User: The target is the nucleoside deoxyribosyltransferase of Mycobacterium virus Wildcat: MVVYMKTYIAGPMSGIPEYNHPAFNAMAKRLRDVGIDVLNPAEIDAADPHDMPVQPWEFYLRRDLELVAREVDRMVMLPGWRESKGARLEHHVGKALKMEIVYPSRFEEWFEEQQKKAYQYA

The starting binder is a nanobody: QVQLQESGGGLVQPGGSLRLSCAASGSTIRNNFVGWYRQAPGKQREPVAISLSATTALYAEPVKGRFTISRDNAQNKVYLQMNSLKPEDTAVYYCWLFRISTNTASWGQGTQVTVSS

Here is the predicted structure of the unmutated complex.
Amino acid sequence: MVVYMKTYIAGPMSGIPEYNHPAFNAMAKRLRDVGIDVLNPAEIDAADPHDMPVQPWEFYLRRDLELVAREVDRMVMLPGWRESKGARLEHHVGKALKMEIVYPSRFEEWFEEQQKKAYQYA
Amino acid sequence: QVQLQESGGGLVQPGGSLRLSCAASGSTIRNNFVGWYRQAPGKQREPVAISLSATTALYAEPVKGRFTISRDNAQNKVYLQMNSLKPEDTAVYYCWLFRISTNTASWGQGTQVTVSS
């Protein structure tokens, strides 16, 4: 039986060049390279049409929390997440819903584990 | 170059249903965002339903529970099933594809949906 887990990337955006999108997108690629289904808020933000009005922060938070609460099984925390109000809120929801949460200190070990699983299912 | 061709629009009475279809060429819809926006006369274009993947979608609040987006990656098509239609749903509906690798959007020409007695 193949377990399908949808993974969300959480981390700081505000106050970082390019809203930290390069770090989010690099993690998304890394996760997809080992066969993991990813919801990447940086990609969702980039997809907003240029002619749409910029929305308040609460609009994006509501969208992302809805996805986290309804669709997400695992959360990957980017470095610096503790200094991000949005990432801390998402983390709190993930903990309350008993998601698997992957922290930066575990990235190397955790990805090695995922790569072994991908080979087992290939 | 990406091309999007919508179909399935038309005139329908309140409470009725329509199914919109969008055929994409020049790019796959797999691994990209695809969806539907709409624009009523005198209003700004607004999102209706965005498919983020084969299993995950976002819906605008006014259409939740009534509209369902789906995709067929093999045929490279996107659909919008519109149920319980209201006069407020009257608009031109645009198919939209966002190519994640290049951060570029493509738009269809639009299909008119009119909900009227």

Where does it sit?

Expert: It covers the target's helical Glu43, Ile44, Ala46 and Ala47, the loop from Asp48 to Pro53, and helical Arg63, Glu66, Leu67 and Glu71, along with Lys6 and Leu39. All structures and binding outcomes here are model predictions, not measurements. Nanobody numbering is sequential.

User: What happens if binder phenylalanine 98 goes to leucine?

Expert: A large predicted loss. In CDR3, Phe98 rests on target Ala46 and Ala47, whereas the variant has no reliable pose. A flat ring may cover these small residues better.

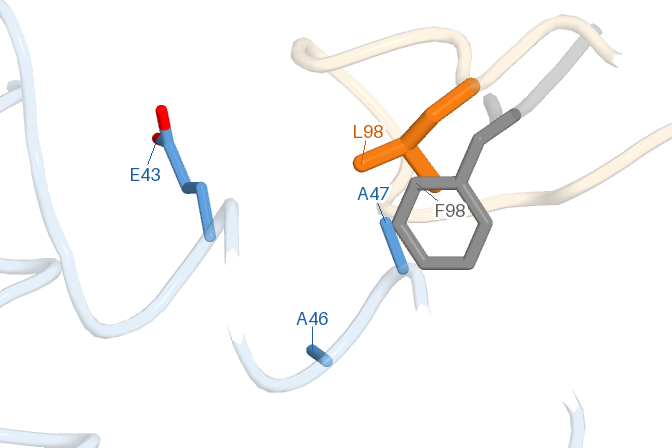
Phenylalanine 98 to leucine near target Glu43, Ala46 and Ala47, with the old side chain gray, the new orange and the target blue. Throughout, dashed lines are the polar contacts of just the one model drawn; a bond that most other predictions lack is treated as absent in the text.

User: And asparagine 103 to glycine?

Expert: The predicted loss is large, and the pose becomes uncertain. CDR3's Asn103 only grazes target Ala46, so contacts explain little. Glycine might loosen the loop.

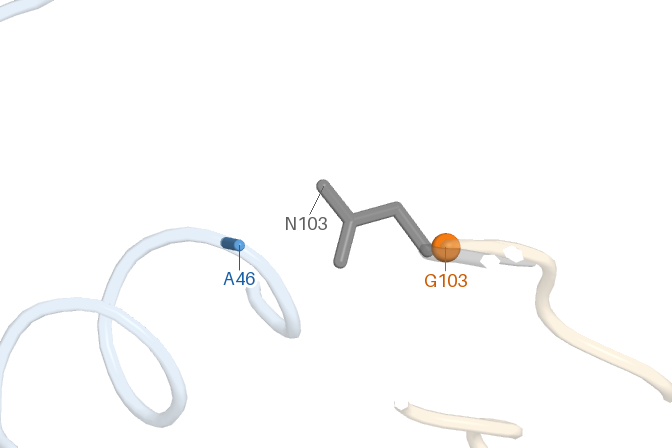
Asparagine 103 to glycine, overlaid on the earlier pose near target Ala46.

User: Serine 101 to glutamate?

Expert: Predicted binding is essentially unchanged. Neither side chain at this CDR3 position holds a target contact, and the starting sequence remains the working design.

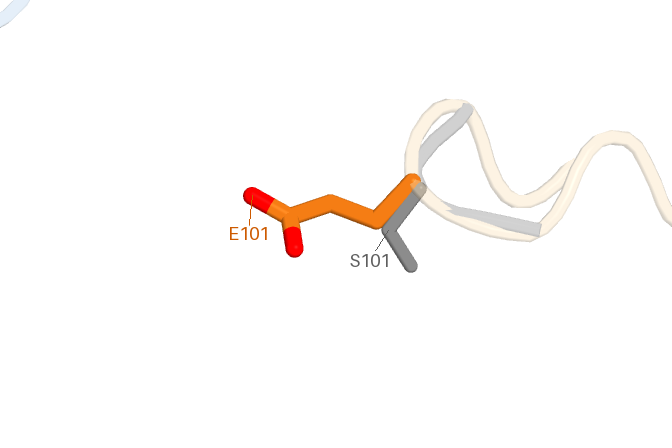
Serine 101 to glutamate, with no target residue close enough to draw.

User: What about serine 53 to aspartate?

Expert: That gives a large predicted gain. Ser53 in CDR2 has no stable partner, but aspartate forms a salt bridge with target Lys6, plausibly complementing the hydrogen bonds that lysine already makes with binder Thr55 and Thr56. Asp53 joins the working design.

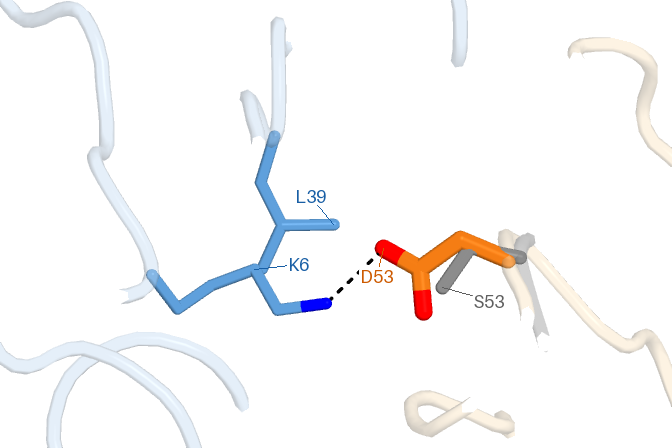
Serine 53 to aspartate beside target Lys6 and Leu39.

User: Alanine 105 to arginine?

Expert: A predicted gain, and it is carried forward. Alanine at this CDR3 position makes no lasting contact. Arginine hydrogen bonds to the backbone of target Ala46, Ala47 and Asp48 and lies against Pro49. Its long reach and multiple donors probably suit the carbonyls exposed where the helix ends.

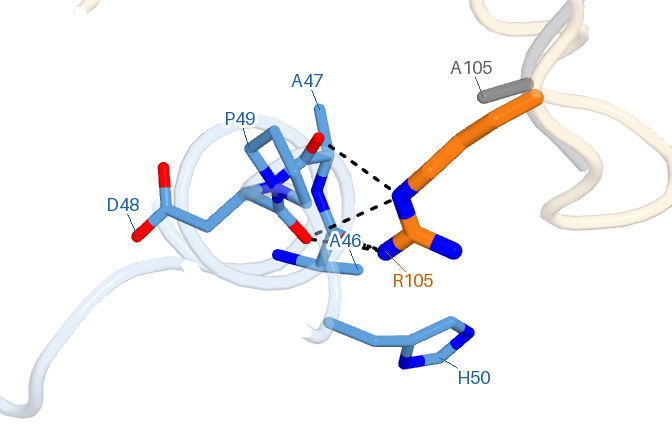
Alanine 105 to arginine along target Ala46 to His50.

User: Phenylalanine 98 to tyrosine?

Expert: The prediction hardly moves. Tyrosine covers target Ala46 and Ala47 just as phenylalanine does, and its hydroxyl finds no partner. The working design keeps Phe98.

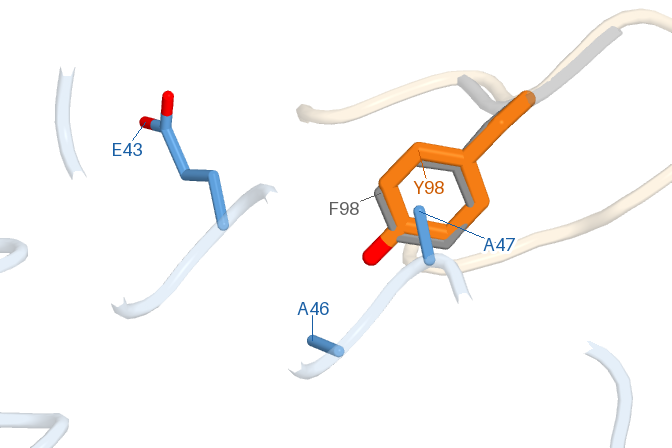
Phenylalanine 98 to tyrosine near target Glu43, Ala46 and Ala47.

User: How does threonine 55 to tyrosine fare?

Expert: It brings a predicted loss. This CDR2 residue trades its hydrogen bond to target Lys6 for contact with target Tyr4, apparently too little compensation.

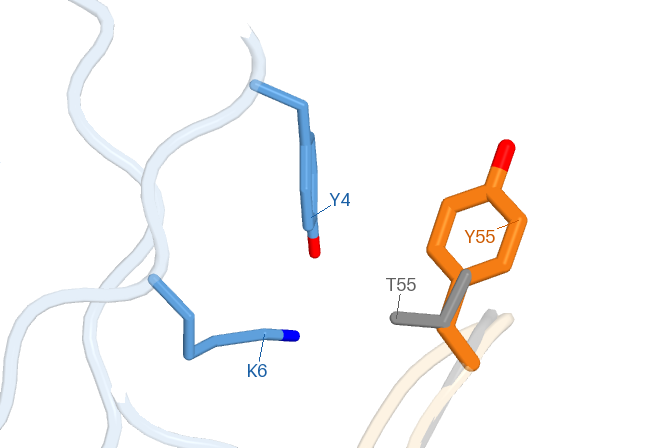
Threonine 55 to tyrosine beside target Tyr4 and Lys6.

User: Leucine 58 to tyrosine?

Expert: Here the model gives a large predicted loss. Leu58 in CDR2 nestles against target Arg63 and Leu67, while tyrosine keeps only Arg63. The ring seems a poor shape for reaching the target's leucine.

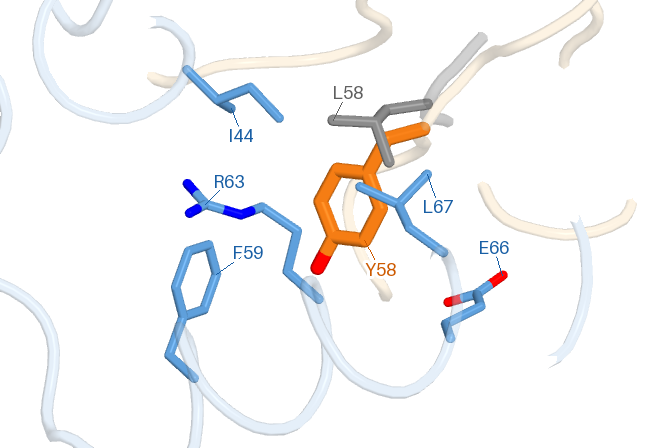
Leucine 58 to tyrosine among target Ile44, Phe59, Arg63, Glu66 and Leu67.

User: Threonine 56 to asparagine?

Expert: A large predicted loss follows. Thr56 in CDR2 hydrogen bonds to target Lys6 and sits against Leu39 and Glu71. Asparagine only brushes all three, and binder Leu52 loses target Leu39 too. Threonine's compact pairing of hydroxyl and methyl likely suits this partly polar, partly greasy spot.

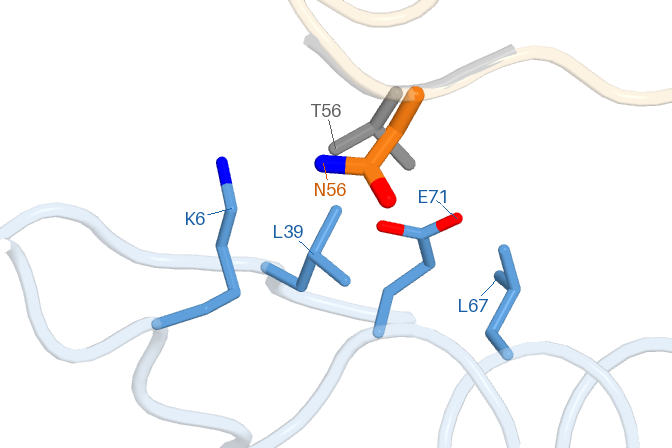
Threonine 56 to asparagine near target Lys6, Leu39, Leu67 and Glu71.

User: What if phenylalanine 33 to asparagine, threonine 56 to aspartate, alanine 57 to glutamate and leucine 58 to isoleucine come together?

Expert: The result is a large predicted loss, with no dependable pose. Phe33 in CDR1 normally covers target Glu43, Ile44 and Ala47, and the CDR2 anchors Thr56 and Leu58 change with it, while Ala57 has no steady contact. Lost hydrophobic surface could matter, as could new acids near target Glu71, but no single mutation can be blamed.

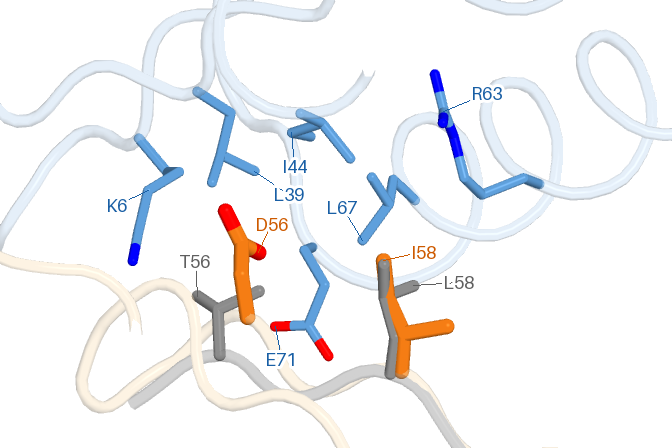
Threonine 56 to aspartate and leucine 58 to isoleucine, overlaid on the earlier pose near target Lys6, Leu39, Arg63 and Leu67.

User: And phenylalanine 98 to tyrosine with arginine 99 to glutamate, threonine 102 to serine and threonine 104 to arginine?

Expert: Together they yield a predicted gain, and all four CDR3 mutations enter the working design. The contacts do not explain it. Position 98 still rests on target Ala46 and Ala47, the other three have no stable target contact before or after, and binder Arg105 even loses target Pro49. Tyr98 alone is neutral, and the share of each mutation here is unknown.

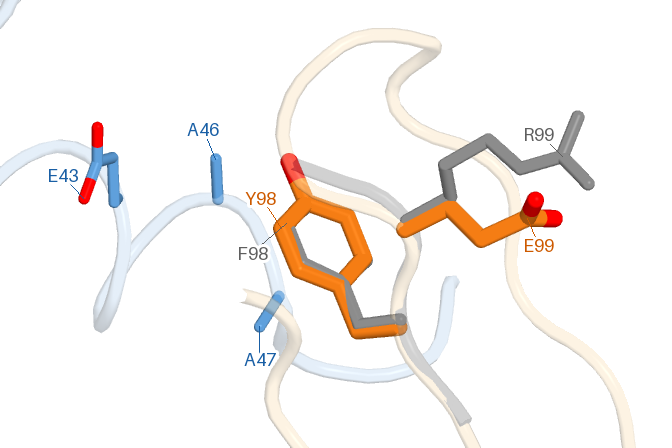
Phenylalanine 98 to tyrosine and arginine 99 to glutamate, with target Glu43, Ala46 and Ala47.

User: Leucine 58 to tyrosine on this background?

Expert: A predicted loss. Tyrosine again keeps target Arg63 and gives up Leu67. In the framework, binder Gln44 picks up target Pro53, but binder Arg45 loses the salt bridge to target Asp51 that the working design has.

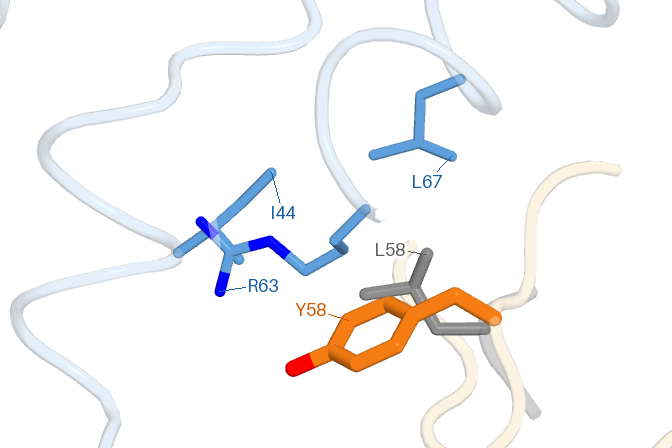
Leucine 58 to tyrosine near target Ile44, Arg63 and Leu67.

User: Leucine 58 to phenylalanine?

Expert: This comes out as a large predicted loss. The ring touches target Ile44 and Arg63, and binder Gln44 reaches target Pro53, yet the Leu67 contact disappears. Both aromatics miss it, which implicates the ring more than tyrosine's hydroxyl.

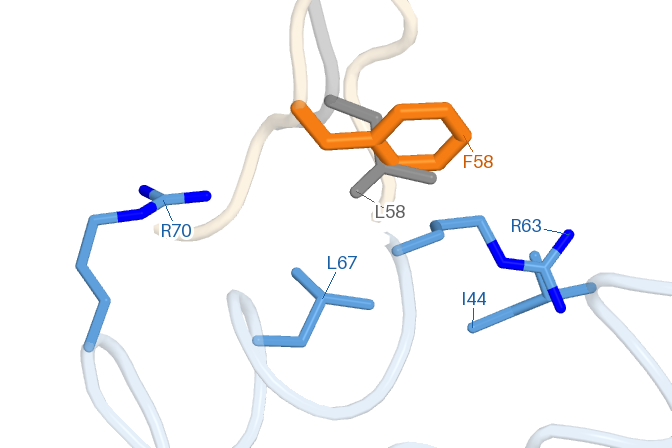
Leucine 58 to phenylalanine among target Ile44, Arg63, Leu67 and Arg70.

User: Tyrosine 98 to methionine?

Expert: The predicted loss is large, although methionine still meets target Ala46 and Ala47. Binder Arg105 loses its hydrogen bond to the target's Ala47 backbone, binder Tyr37 gains one there, and the Arg45 bridge to target Asp51 breaks. New contacts from binder Gln44 and Arg105 to target Pro53 and Pro49 do not make up for it. As with leucine, the inference is that this position needs a rigid ring.

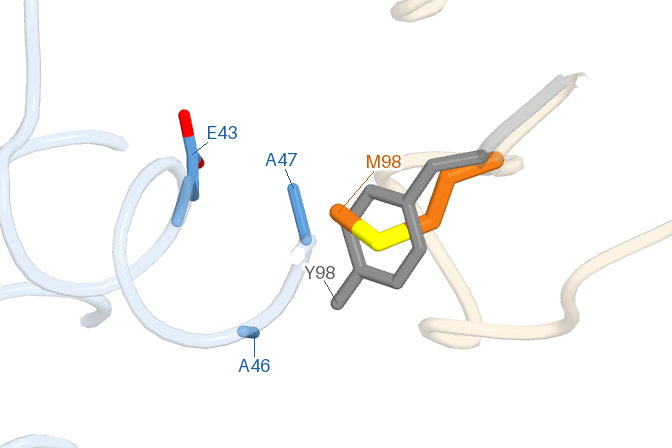
Tyrosine 98 to methionine near target Glu43, Ala46 and Ala47.

User: How about phenylalanine 33 to proline, leucine 52 to phenylalanine, isoleucine 100 to valine and arginine 105 to asparagine?

Expert: The set produces a large predicted loss and cannot be placed with confidence. All four original residues touch the target: Phe33 and Leu52 share target Ile44, Leu52 also meets Leu39 and Leu67, Ile100 leans on Glu43, and Arg105 holds the backbone. Three side chains shrink and one grows, probably spoiling the fit, but their effects cannot be separated.

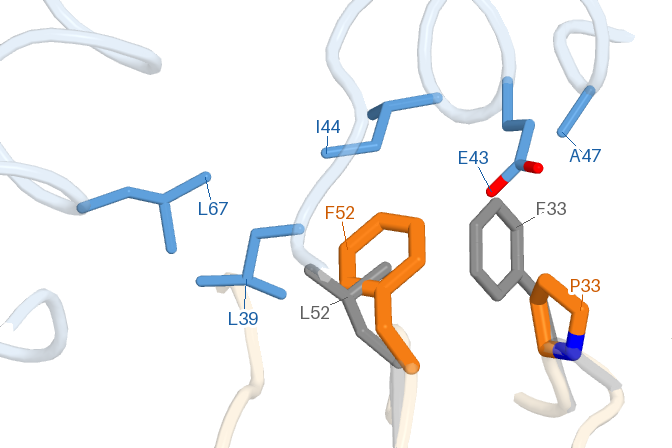
Leucine 52 to phenylalanine and phenylalanine 33 to proline, overlaid on the earlier pose near target Leu39, Ile44, Ala47 and Leu67.

User: Phenylalanine 33 to tyrosine, leucine 58 to lysine, tyrosine 98 to arginine and asparagine 103 to isoleucine?

Expert: A large predicted loss, without a trustworthy pose. Positive charges replace the binder residues that cover target Leu67, Ala46 and Ala47, one of them beside target Arg63. That is plausibly unfavorable, though the mutations at 33, over target Ile44, and 103, at the edge of Ala46, may contribute.

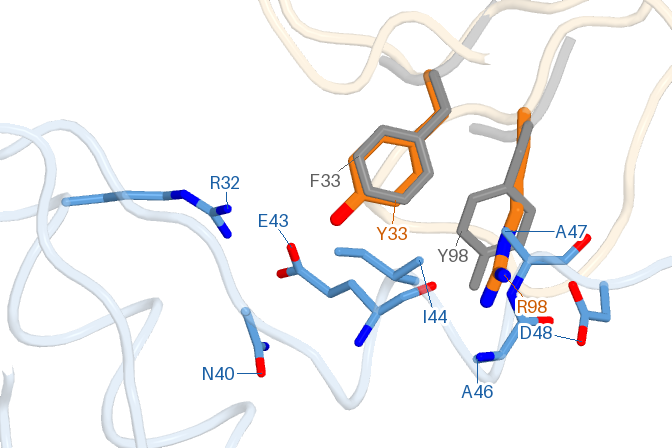
Phenylalanine 33 to tyrosine and tyrosine 98 to arginine, overlaid on the earlier pose near target Glu43, Ile44, Ala46 and Ala47.

User: Aspartate 53 to alanine?

Expert: It causes a large predicted loss. The salt bridge to target Lys6 vanishes with nothing in its place, and binder Arg45 also lets go of target Asp51.

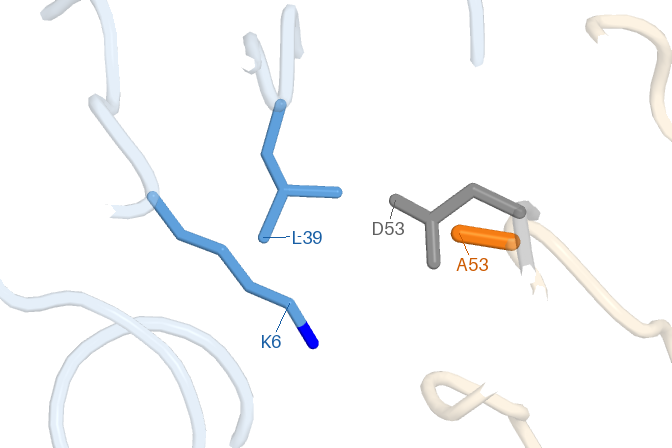
Aspartate 53 to alanine beside target Lys6 and Leu39.

User: Aspartate 53 to phenylalanine?

Expert: The outcome is a large predicted loss. The ring gives up target Lys6 and merely skims Arg32 and Val38. Since serine, alanine and phenylalanine all trail aspartate, the negative charge appears to be what counts.

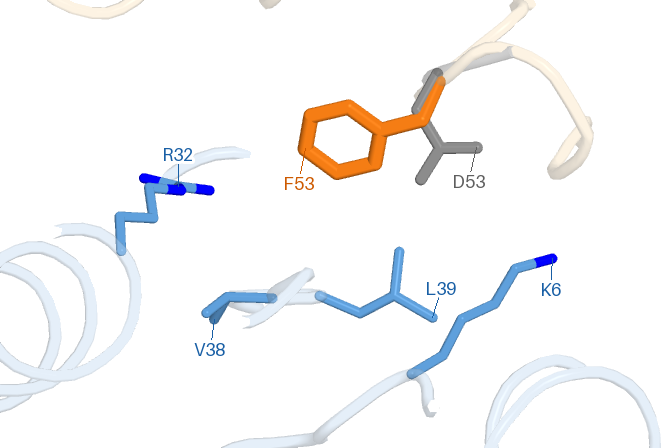
Aspartate 53 to phenylalanine near target Lys6, Arg32, Val38 and Leu39.

User: Tyrosine 98 to phenylalanine, serine 101 to aspartate, asparagine 103 to glycine and arginine 105 to tyrosine?

Expert: These add up to a large predicted loss. Phe98 keeps both target alanines, position 101 stays out of contact, and Gly103 gives up a faint touch on target Ala46. Tyr105 lies against target Pro49 and His50 without arginine's backbone hydrogen bonds, and the Arg45 bridge to target Asp51 is lost. The missing bonds are a likely factor, but Gly103 alone is also costly in the starting design.

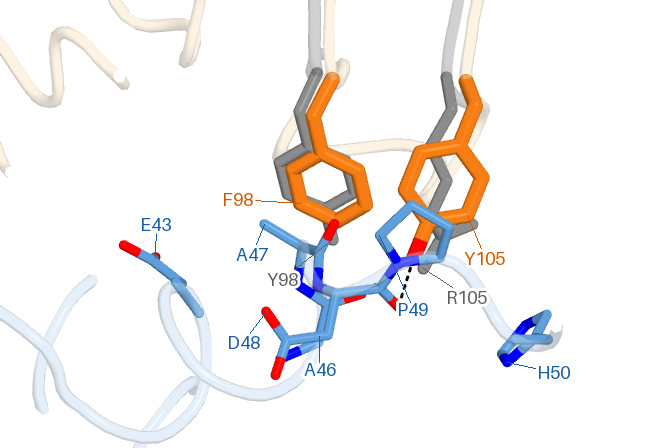
Arginine 105 to tyrosine and tyrosine 98 to phenylalanine, near target Glu43 and Ala46 to His50.

User: Which design is best overall?

Expert: The working design with Asp53, Tyr98, Glu99, Ser102, Arg104 and Arg105 shows a large predicted gain over the start, with a confidently modelled interface. Its sequence is: QVQLQESGGGLVQPGGSLRLSCAASGSTIRNNFVGWYRQAPGKQREPVAISLDATTALYAEPVKGRFTISRDNAQNKVYLQMNSLKPEDTAVYYCWLYEISSNRRSWGQGTQVTVSS

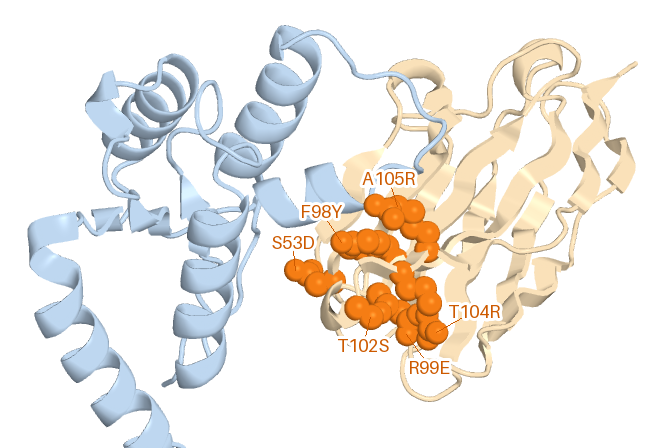
The final complex, with the target pale blue, the binder pale orange and side chains that differ from the start as orange spheres.

User: What does this target want from a binder?

Expert: The predictions favor a snug hydrophobic center with polar anchors on either side. In the center, that means Phe or Tyr at binder position 98 over target Ala46 and Ala47, and leucine at 58 against target Arg63 and Leu67. Binder Phe33 and Leu52 cover target Ile44, though neither is tested alone.

On one side, the predictions favor Asp53, Thr55 and Thr56 around target Lys6. On the other, they favor Arg105 on the target backbone from Ala46 to Asp48. The modelled interface also draws on the framework, with Tyr37, Pro47 and Trp107 against the target loop bearing Pro49 and Met52, and salt bridges from binder Arg45 and Lys64 to target Asp51 and Glu66.

They disfavor rings at 53, 55 and 58, leucine or methionine at 98, asparagine at 56, glycine at 103, and replacing several contacting residues at once.